# Nanobody variants against a bacterial DNA polymerase subunit beta

A helical histidine, with a phenylalanine as its next neighbour, marks this site on a bacterial DNA polymerase subunit beta. Further helical residues add a tyrosine, a methionine and a pair of aspartates, making a surface that is partly hydrophobic and partly acidic.

Target sequence: MKATEEKLNIIKSLKALLTSHFGTNIQDVILFGSQLKGTSTKFSDFDVLIVLKDDYDWQYQDMITDVVYDMELNYDILFDKHLVSLNEMKNSLKGEEPIYKNAIKHGLYA

Starting nanobody (VHH): EVQLVESGGGVVQPGGSLRLSCVASRIDFEDGLVAWYRQTPGNQRDWLATILIGGRTYYADSVKGRFTVSRDNAKNTVYLQMNSLRPEDTALYYCRDYSDGYWGQGTLVTVSS

This is the structural model for those sequences.
Amino acid sequence: MKATEEKLNIIKSLKALLTSHFGTNIQDVILFGSQLKGTSTKFSDFDVLIVLKDDYDWQYQDMITDVVYDMELNYDILFDKHLVSLNEMKNSLKGEEPIYKNAIKHGLYA
Amino acid sequence: EVQLVESGGGVVQPGGSLRLSCVASRIDFEDGLVAWYRQTPGNQRDWLATILIGGRTYYADSVKGRFTVSRDNAKNTVYLQMNSLRPEDTALYYCRDYSDGYWGQGTLVTVSS
């Protein structure tokens, strides 16, 4: 119970950080994978899906990565981040991948 | 949605400087990331610089060290300070809010002796 609350606080902080830099284009930050299932070790990555309202290019993705790195350094955390736009979720093969569908359906939302 | 208008273009000699302005029409400008691009006739728009809402900046290698992007949220304005201008910097310059997909008219910069 406390561990789940701590993980929620971590992804809420990540969402707040991303929103402070990228604004309302950051729609959701969703935790999934081993950290959600409770099978993690202290060295396990935090698998996060970052849902963006708009499509993005490689430059935008690099900027997201750079900002996430600040939190990784400050909290001694590793994020395994995945980006998806609303359009990609609806209209692309990426949106059909089981990993993204499972994160959206069963993940812990920030 | 944020509507951005570019200004400050003109004709300068090589080695000169210009300061471009990008003014938002909304009062809540601080919700937008702003990027500068430039375009020459017959070519794609090239990304130059981005300033995030919190003030963090990023630059293309071609302009790093010569161009500085900054923002003044009290004036709803983003600036592009261009120093050590070269003839290849001649282009139509655009600013764009990443949350909007719209391109404005741009402001023309000509670097010529």
């Amino acid at each position: 119970m406390k561990a789940t609350e701590e993980k929620l606080n971590i992804i809420k902080s990540l969402k707040a950080l991303l929103t402070s830099h990228f604004g309302t284009n950051i729609q959701d930050v969703i935790l999934f994978g081993s950290q959600l299932k409770g099978t993690s070790t202290k060295f396990s990555d935090f698998d996060v899906l970052i849902v963006l309202k708009d499509d993005y290019d490689w430059q935008y993705q690099d900027m997201i990565t750079d900002v996430v790195y600040d939190m990784e350094l400050n909290y001694d955390i590793l994020f395994d981040k995945h980006l998806v736009s609303l359009n990609e979720m609806k209209n692309s093969l990426k949106g059909e991948e089981p990993i993204y569908k499972n994160a959206i359906k069963h993940g812990l939302y920030a | 949605e944020v509507q951005l208008v570019e200004s400050g273009g003109g004709v300068v000699q090589p080695g000169g400087s210009l300061r471009l302005s990008c003014v938002a029409s909304r009062i809540d400008f601080e919700d937008g990331l702003v990027a500068w691009y430039r375009q020459t006739p017959g070519n794609q728009r090239d990304w130059l610089a981005t300033i995030l809402i919190g003030g963090r900046t990023y630059y293309a290698d071609s302009v790093k060290g010569r161009f500085t992007v900054s923002r003044d949220n009290a004036k709803n304005t983003v600036y592009l300070q261009m120093n050590s201008l070269r003839p290849e910097d001649t282009a139509l310059y655009y600013c764009r809010d990443y949350s909007d997909g719209y391109w404005g008219q741009g402001t023309l910069v000509t670097v010529s002796s």

All structures and binding effects described here were computed rather than measured. Numbering is sequential along each chain and follows no antibody scheme.

In the starting model, the binder's L33 (CDR1), L52 and I53 (CDR2) gathered around target F22, and the latter two also touched H21. Binder T50, R56 and Y58 (CDR2) covered target M63, D66 and D70 between them. Framework W47 rested against target Q59, and Y98 (CDR3) against target Y60. Each variant was compared with the baseline, the best design up to that point.

## 1. L33R

The CDR1 edit L33R was predicted to be strongly deleterious. Leucine had rested against target F22, and with arginine the nanobody could not be placed reliably. A long, charged side chain probably suited this aromatic surface poorly.

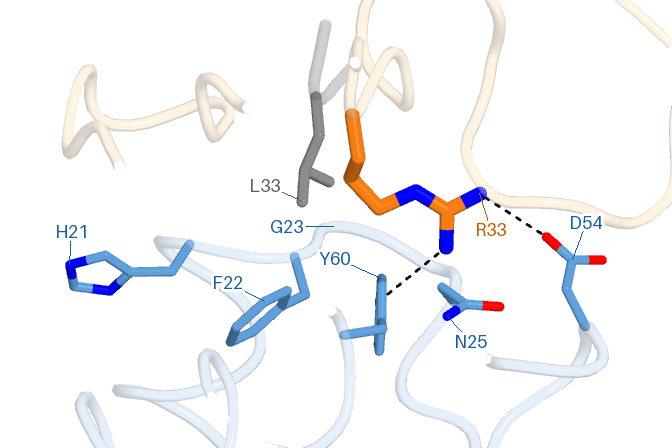
L33R near target H21, F22 and Y60, with the old side chain in gray, the new one in orange and target residues in blue. Dashes in these pictures mark polar contacts in a single prediction; the text follows the consensus of the predictions, so the two can differ.

## 2. L33M/I53T

L33M/I53T ranked lower than the baseline. Both original side chains had touched target F22, and I53 had also contacted H21 and shared a backbone hydrogen bond with it. The variant's binding mode was uncertain. Flexible methionine and smaller, more polar threonine may have loosened the fit around F22, but their effects could not be separated.

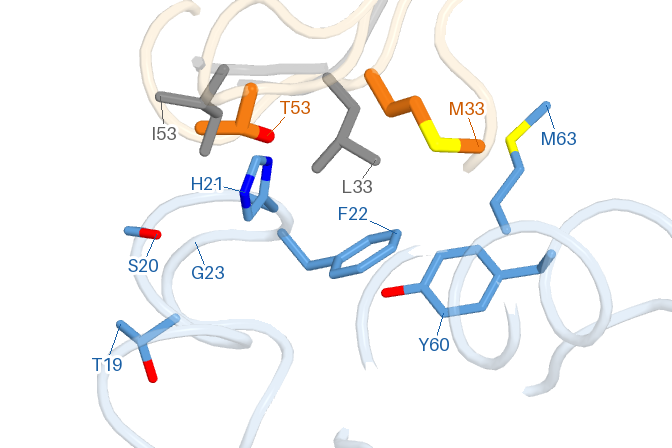
L33M/I53T with target H21, F22, Y60 and M63.

## 3. L52K/Y98F

Pairing L52K in CDR2 with Y98F in CDR3 sent the design far down the ranking. L52 had lain against target H21 and F22, and Y98 against target Y60; no dependable complex emerged for the variant. A charge in a hydrophobic contact seemed chemically more disruptive than a lost hydroxyl, although neither edit was tested alone.

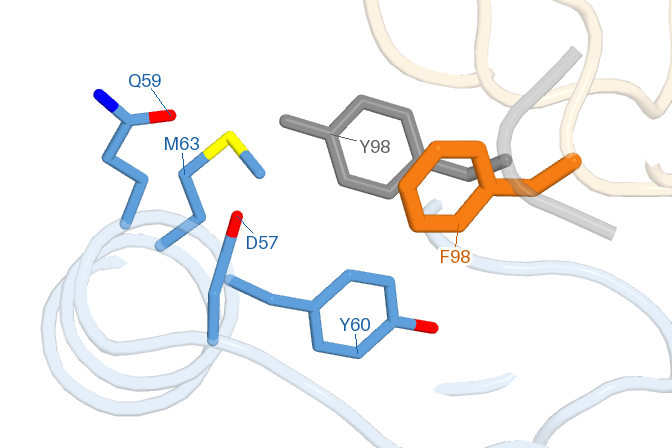
Y98F laid onto the earlier design's pose, near target D57, Q59, Y60 and M63.

## 4. F29L/G101S

F29L/G101S was predicted to be beneficial, and both edits entered the baseline. Neither position 29 in CDR1 nor position 101 in CDR3 made lasting contact with the target, before or after. The contacts therefore did not explain the gain, and neither edit could be credited individually.

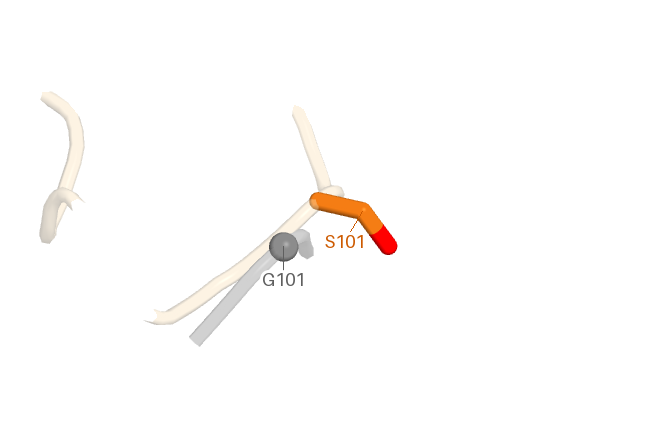
G101S, with no target residue close enough to be drawn.

## 5. T50V/Y58R

The CDR2 double edit T50V/Y58R ranked far lower. T50 and Y58 had both leaned on target M63, while Y58 also lay against D66 and hydrogen-bonded to it. The variant had no well-defined position on the target. Arginine might seem a natural partner for aspartate, but it may have been a poor substitute for the ring beside M63. The valine could also have contributed.

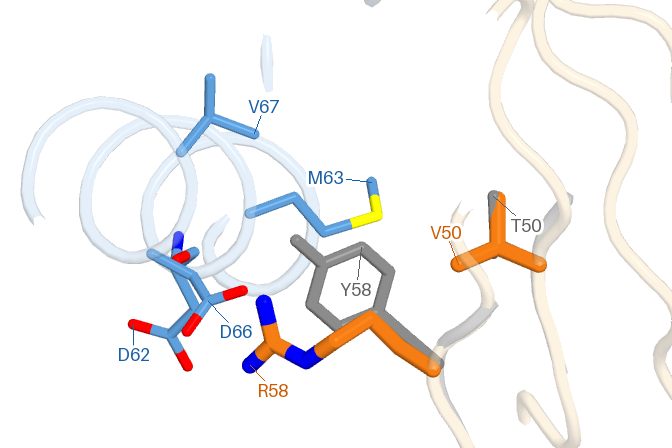
T50V/Y58R laid onto the earlier design's pose, near target M63, D66 and V67.

## 6. Y58L

On its own, Y58L was predicted to be highly deleterious. Tyrosine had spanned target M63 and D66, whereas the leucine variant gave no trustworthy model of the complex. Leucine is hydrophobic but shorter, and its side chain cannot hydrogen-bond, which suggested that hydrophobicity alone was insufficient here.

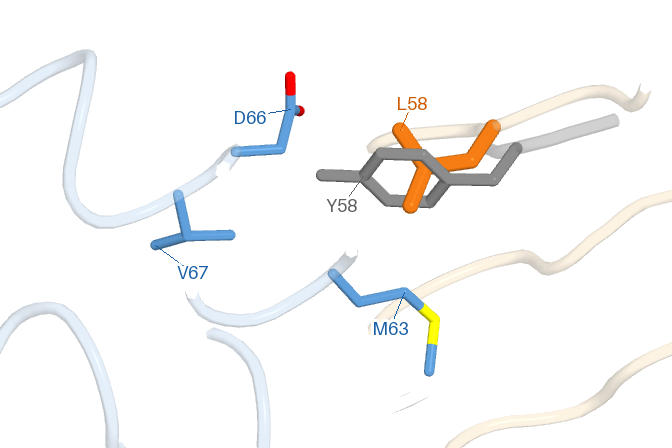
Y58L beside target M63, D66 and V67.

## 7. G54S

G54S in CDR2 ranked higher and was carried forward. Glycine had only grazed target S20, while serine sat against target H21 and formed a hydrogen bond with it. Binder I53 lost its packing against H21 but kept its backbone bond. The new polar contact, made with little added bulk, plausibly outweighed that loss.

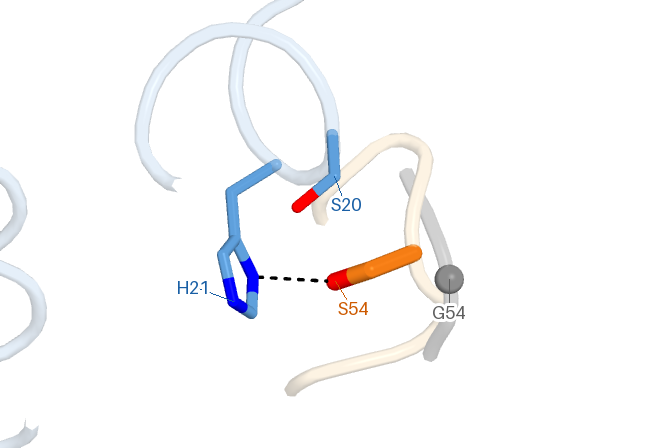
G54S next to target S20 and H21.

## 8. S54N/Y58F

The combination S54N/Y58F was predicted to be deleterious. Asparagine preserved serine's contact and hydrogen bond with target H21. Phenylalanine stayed against target M63 and D66 but, lacking a hydroxyl, lost the hydrogen bond to D66. Binder R56 gained a bond to the D66 backbone and a contact with target V67, which evidently did not compensate. The missing hydroxyl was a plausible cause, though a cost from asparagine could not be excluded.

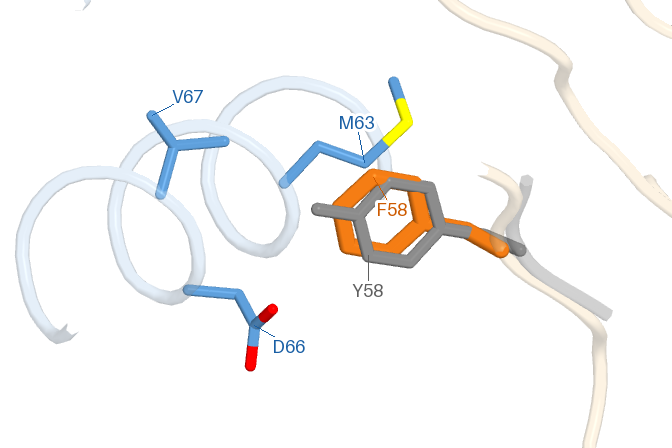
Y58F with target M63, D66 and V67.

## 9. S54D

With S54D, the nanobody ranked far below the baseline. Serine had hydrogen-bonded to target H21, and the aspartate variant could not be positioned with confidence. Aspartate can pair with histidine, but here its charge may have been costly to bury, or unwelcome near a site that already carried target D66 and D70.

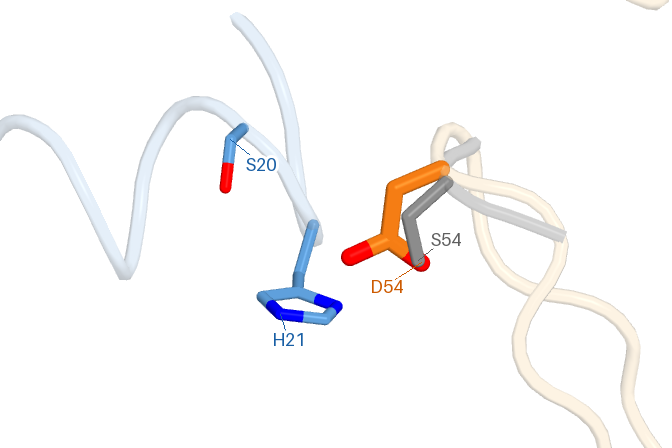
S54D laid onto the earlier design's pose, beside target S20 and H21.

## 10. R56L

A strongly deleterious effect was predicted for R56L. This CDR2 arginine had formed salt bridges with target D66 and D70 while lying against H21. Leucine left the arrangement of the complex unresolved, probably because a short, neutral side chain offered nothing to the two carboxylates.

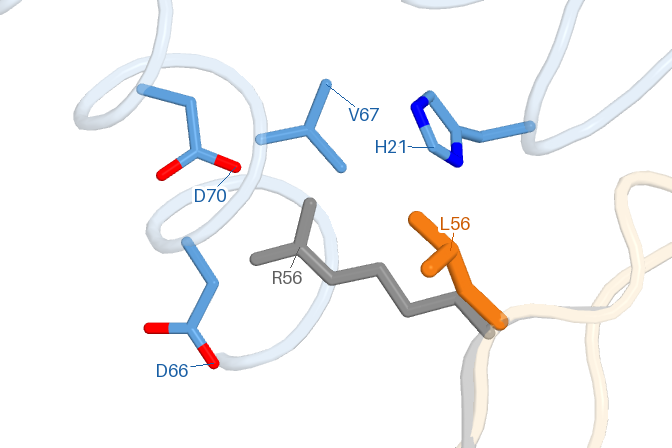
R56L among target H21, D66, V67 and D70.

## 11. Y58L

Repeated on the baseline containing S54, Y58L again ranked far lower. In place of tyrosine's contacts with target M63 and D66, there was once more no reliable interface to inspect. The serine's bond to target H21 apparently could not make up for the ring and hydroxyl.

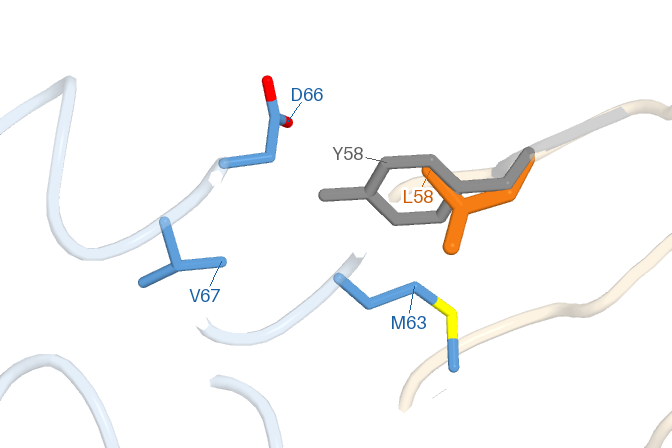
Y58L laid onto the earlier design's pose, near target M63, D66 and V67.

## 12. I53S

I53S was predicted to be severely deleterious. Isoleucine had held target H21 through a backbone-to-backbone hydrogen bond and nestled against F22; the variant found no convincing placement. Serine has the same backbone groups, so the likelier problem was the loss of hydrophobic bulk at F22.

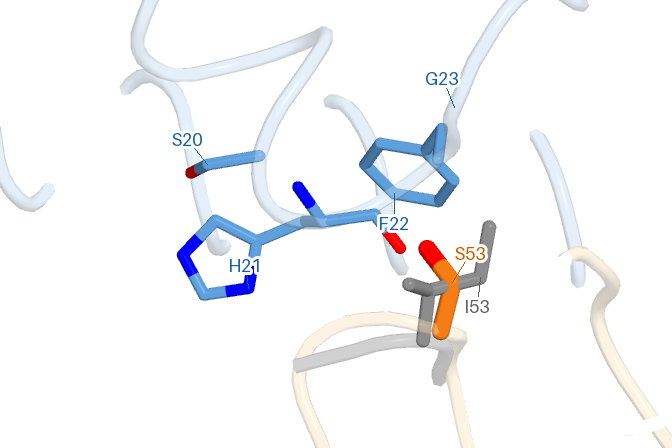
I53S beside target S20, H21, F22 and G23.

## 13. Y58M/R96H

Y58M/R96H ranked much lower than the baseline. Methionine still touched target M63 and D66 but made no hydrogen bond to D66, and binder L52 lost a contact with M63. Position 96 in CDR3 had no persistent target contact with either side chain. The result fitted a need for tyrosine at 58, although R96H might have acted indirectly on the loop.

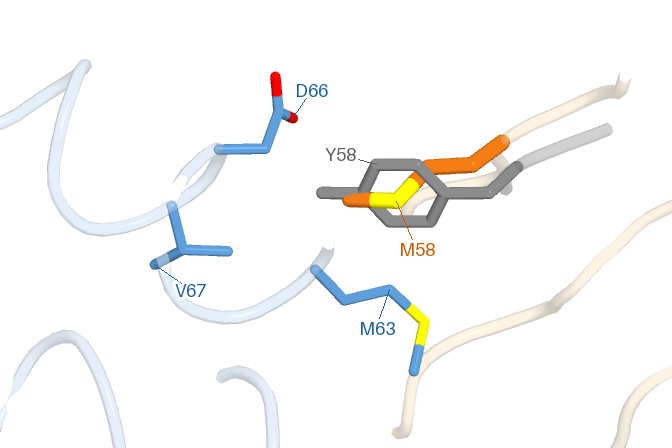
Y58M with target M63, D66 and V67.

## 14. I53W

The prediction for I53W was strongly deleterious. Isoleucine had fitted against target F22 beside its backbone bond to H21, and tryptophan left the binding mode in doubt. Together with I53S, this suggested that the position needed a hydrophobic side chain of moderate size, with an indole perhaps too bulky to let the backbones meet.

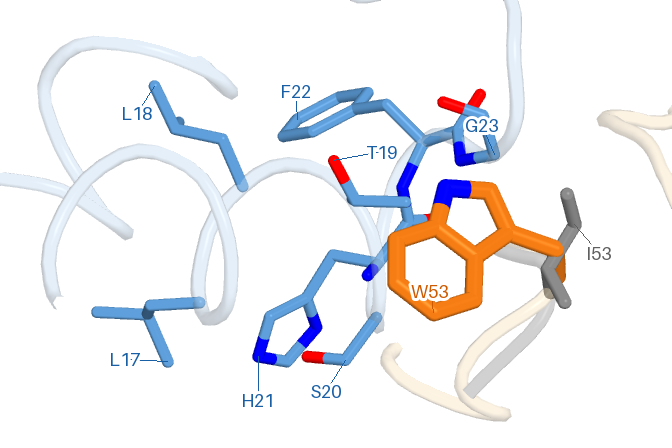
I53W alongside the target stretch from L17 to G23.

## 15. S99Y

The CDR3 edit S99Y ranked higher and joined the baseline. Serine had only brushed target D54. Tyrosine lay against target N25 and Y60, and hydrogen-bonded to both Y60 and the backbone of F22. Its longer reach appeared to turn a marginal position into an anchor, offering a broad ring for packing and a hydroxyl for polar partners.

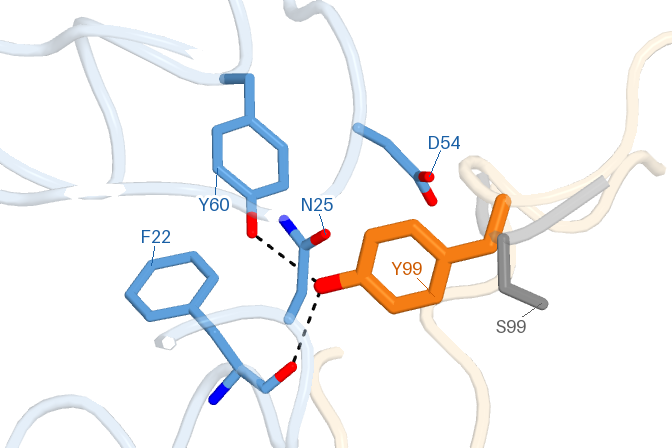
S99Y among target F22, N25, D54 and Y60.

## 16. Y58W

Y58W was predicted to be highly deleterious. Like tyrosine, tryptophan contacted target M63 and D66 and hydrogen-bonded to D66. However, binder R56 lost its salt bridge to that aspartate. The larger ring may have disturbed the way the two binder residues shared D66, keeping its own contacts at a neighbour's expense.

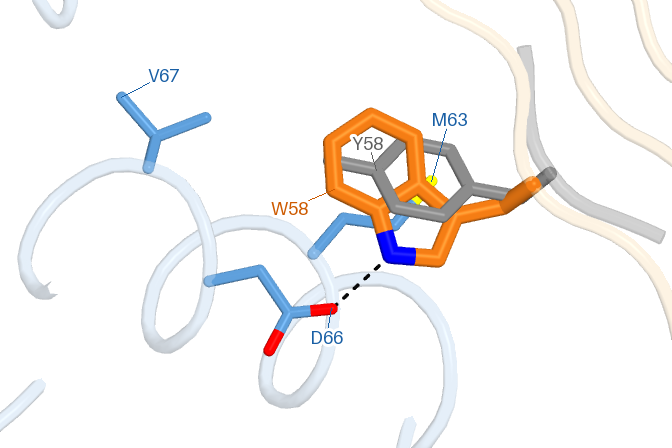
Y58W beside target M63, D66 and V67.

## 17. L52A/Y58I

The L52A/Y58I variant ranked far lower. In the baseline, L52 touched target H21, F22 and M63, and Y58 engaged M63 and D66. No credible complex was obtained after the edits. Both shortened a side chain facing M63, and isoleucine also lacked the hydroxyl, so either or both could have been responsible.

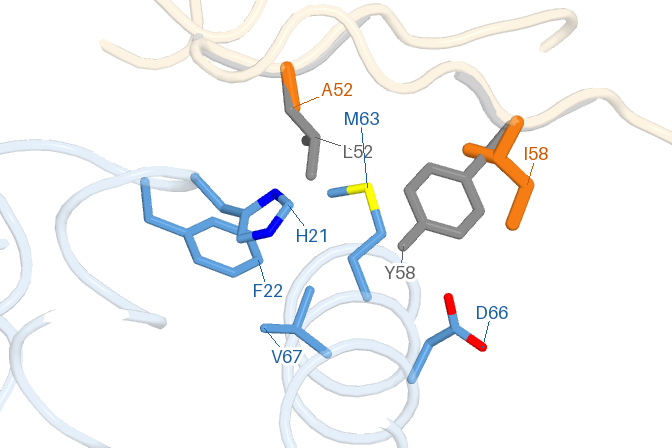
L52A/Y58I laid onto the earlier design's pose, near target H21, F22, M63 and D66.

## 18. Y58L

On the baseline containing Y99, Y58L ranked lower, a milder penalty than on earlier baselines. This time the complex could be modelled: leucine kept the contact with target M63 but lost both packing and hydrogen bonding with D66. Binder L52 also lost touch with M63, while S54 gained a backbone-to-backbone bond with target S20. Y99 may have helped hold the nanobody in place, but tyrosine was still preferred at 58.

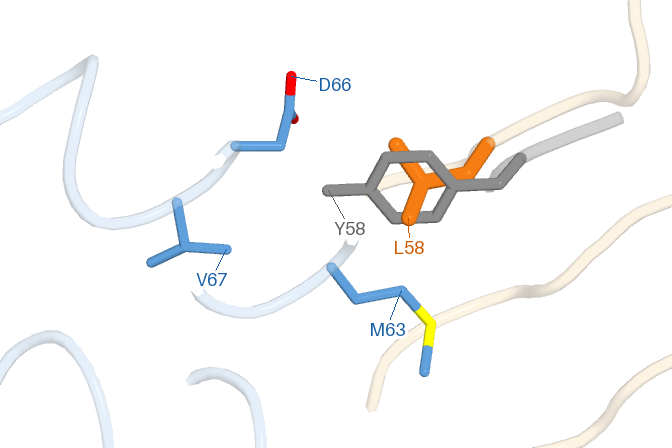
Y58L with target M63, D66 and V67.

## The best design

Variant 15, carrying F29L/G54S/S99Y/G101S relative to the start, was the best overall. It ranked far higher than the starting nanobody, and its interface was predicted with confidence.

Final sequence: EVQLVESGGGVVQPGGSLRLSCVASRIDLEDGLVAWYRQTPGNQRDWLATILISGRTYYADSVKGRFTVSRDNAKNTVYLQMNSLRPEDTALYYCRDYYDSYWGQGTLVTVSS

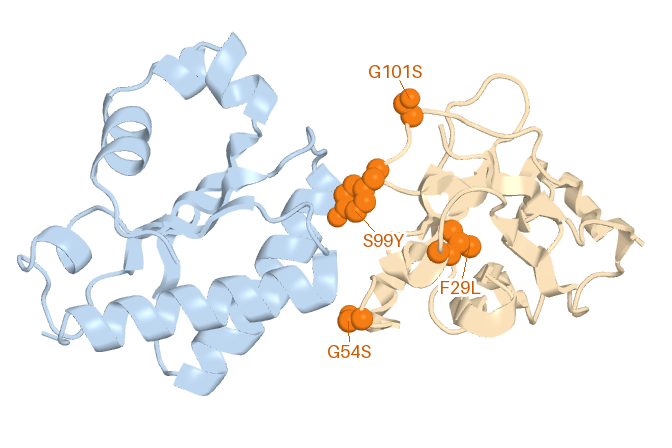
The whole final complex, with the target in pale blue, the binder in pale orange and the side chains that differ from the start as orange spheres.

## What this target wants from a binder

Around target H21 and F22, the predictions favored medium-sized aliphatic side chains: binder L33, L52 and I53, with I53 also pairing its backbone with H21. The evidence for L52 came only from double edits. Next to them, a small, neutral serine at 54 supplied a hydrogen bond to H21.

At target M63, D66 and D70, they favored arginine at binder position 56 to bridge both aspartates, and tyrosine at 58 to cover M63 while bonding to D66. In CDR3, tyrosine at 99 linked target F22, N25 and Y60. Binder W47, T50 and Y98 completed the modelled interface, although none was edited alone.

The predictions argued against arginine at 33, aspartate at 54, a small polar or very bulky residue at 53, and trading the charge at 56 for a hydrophobic side chain. They also favored leaving Y58 alone, since every variant that replaced it ranked lower, even with another aromatic ring in its place.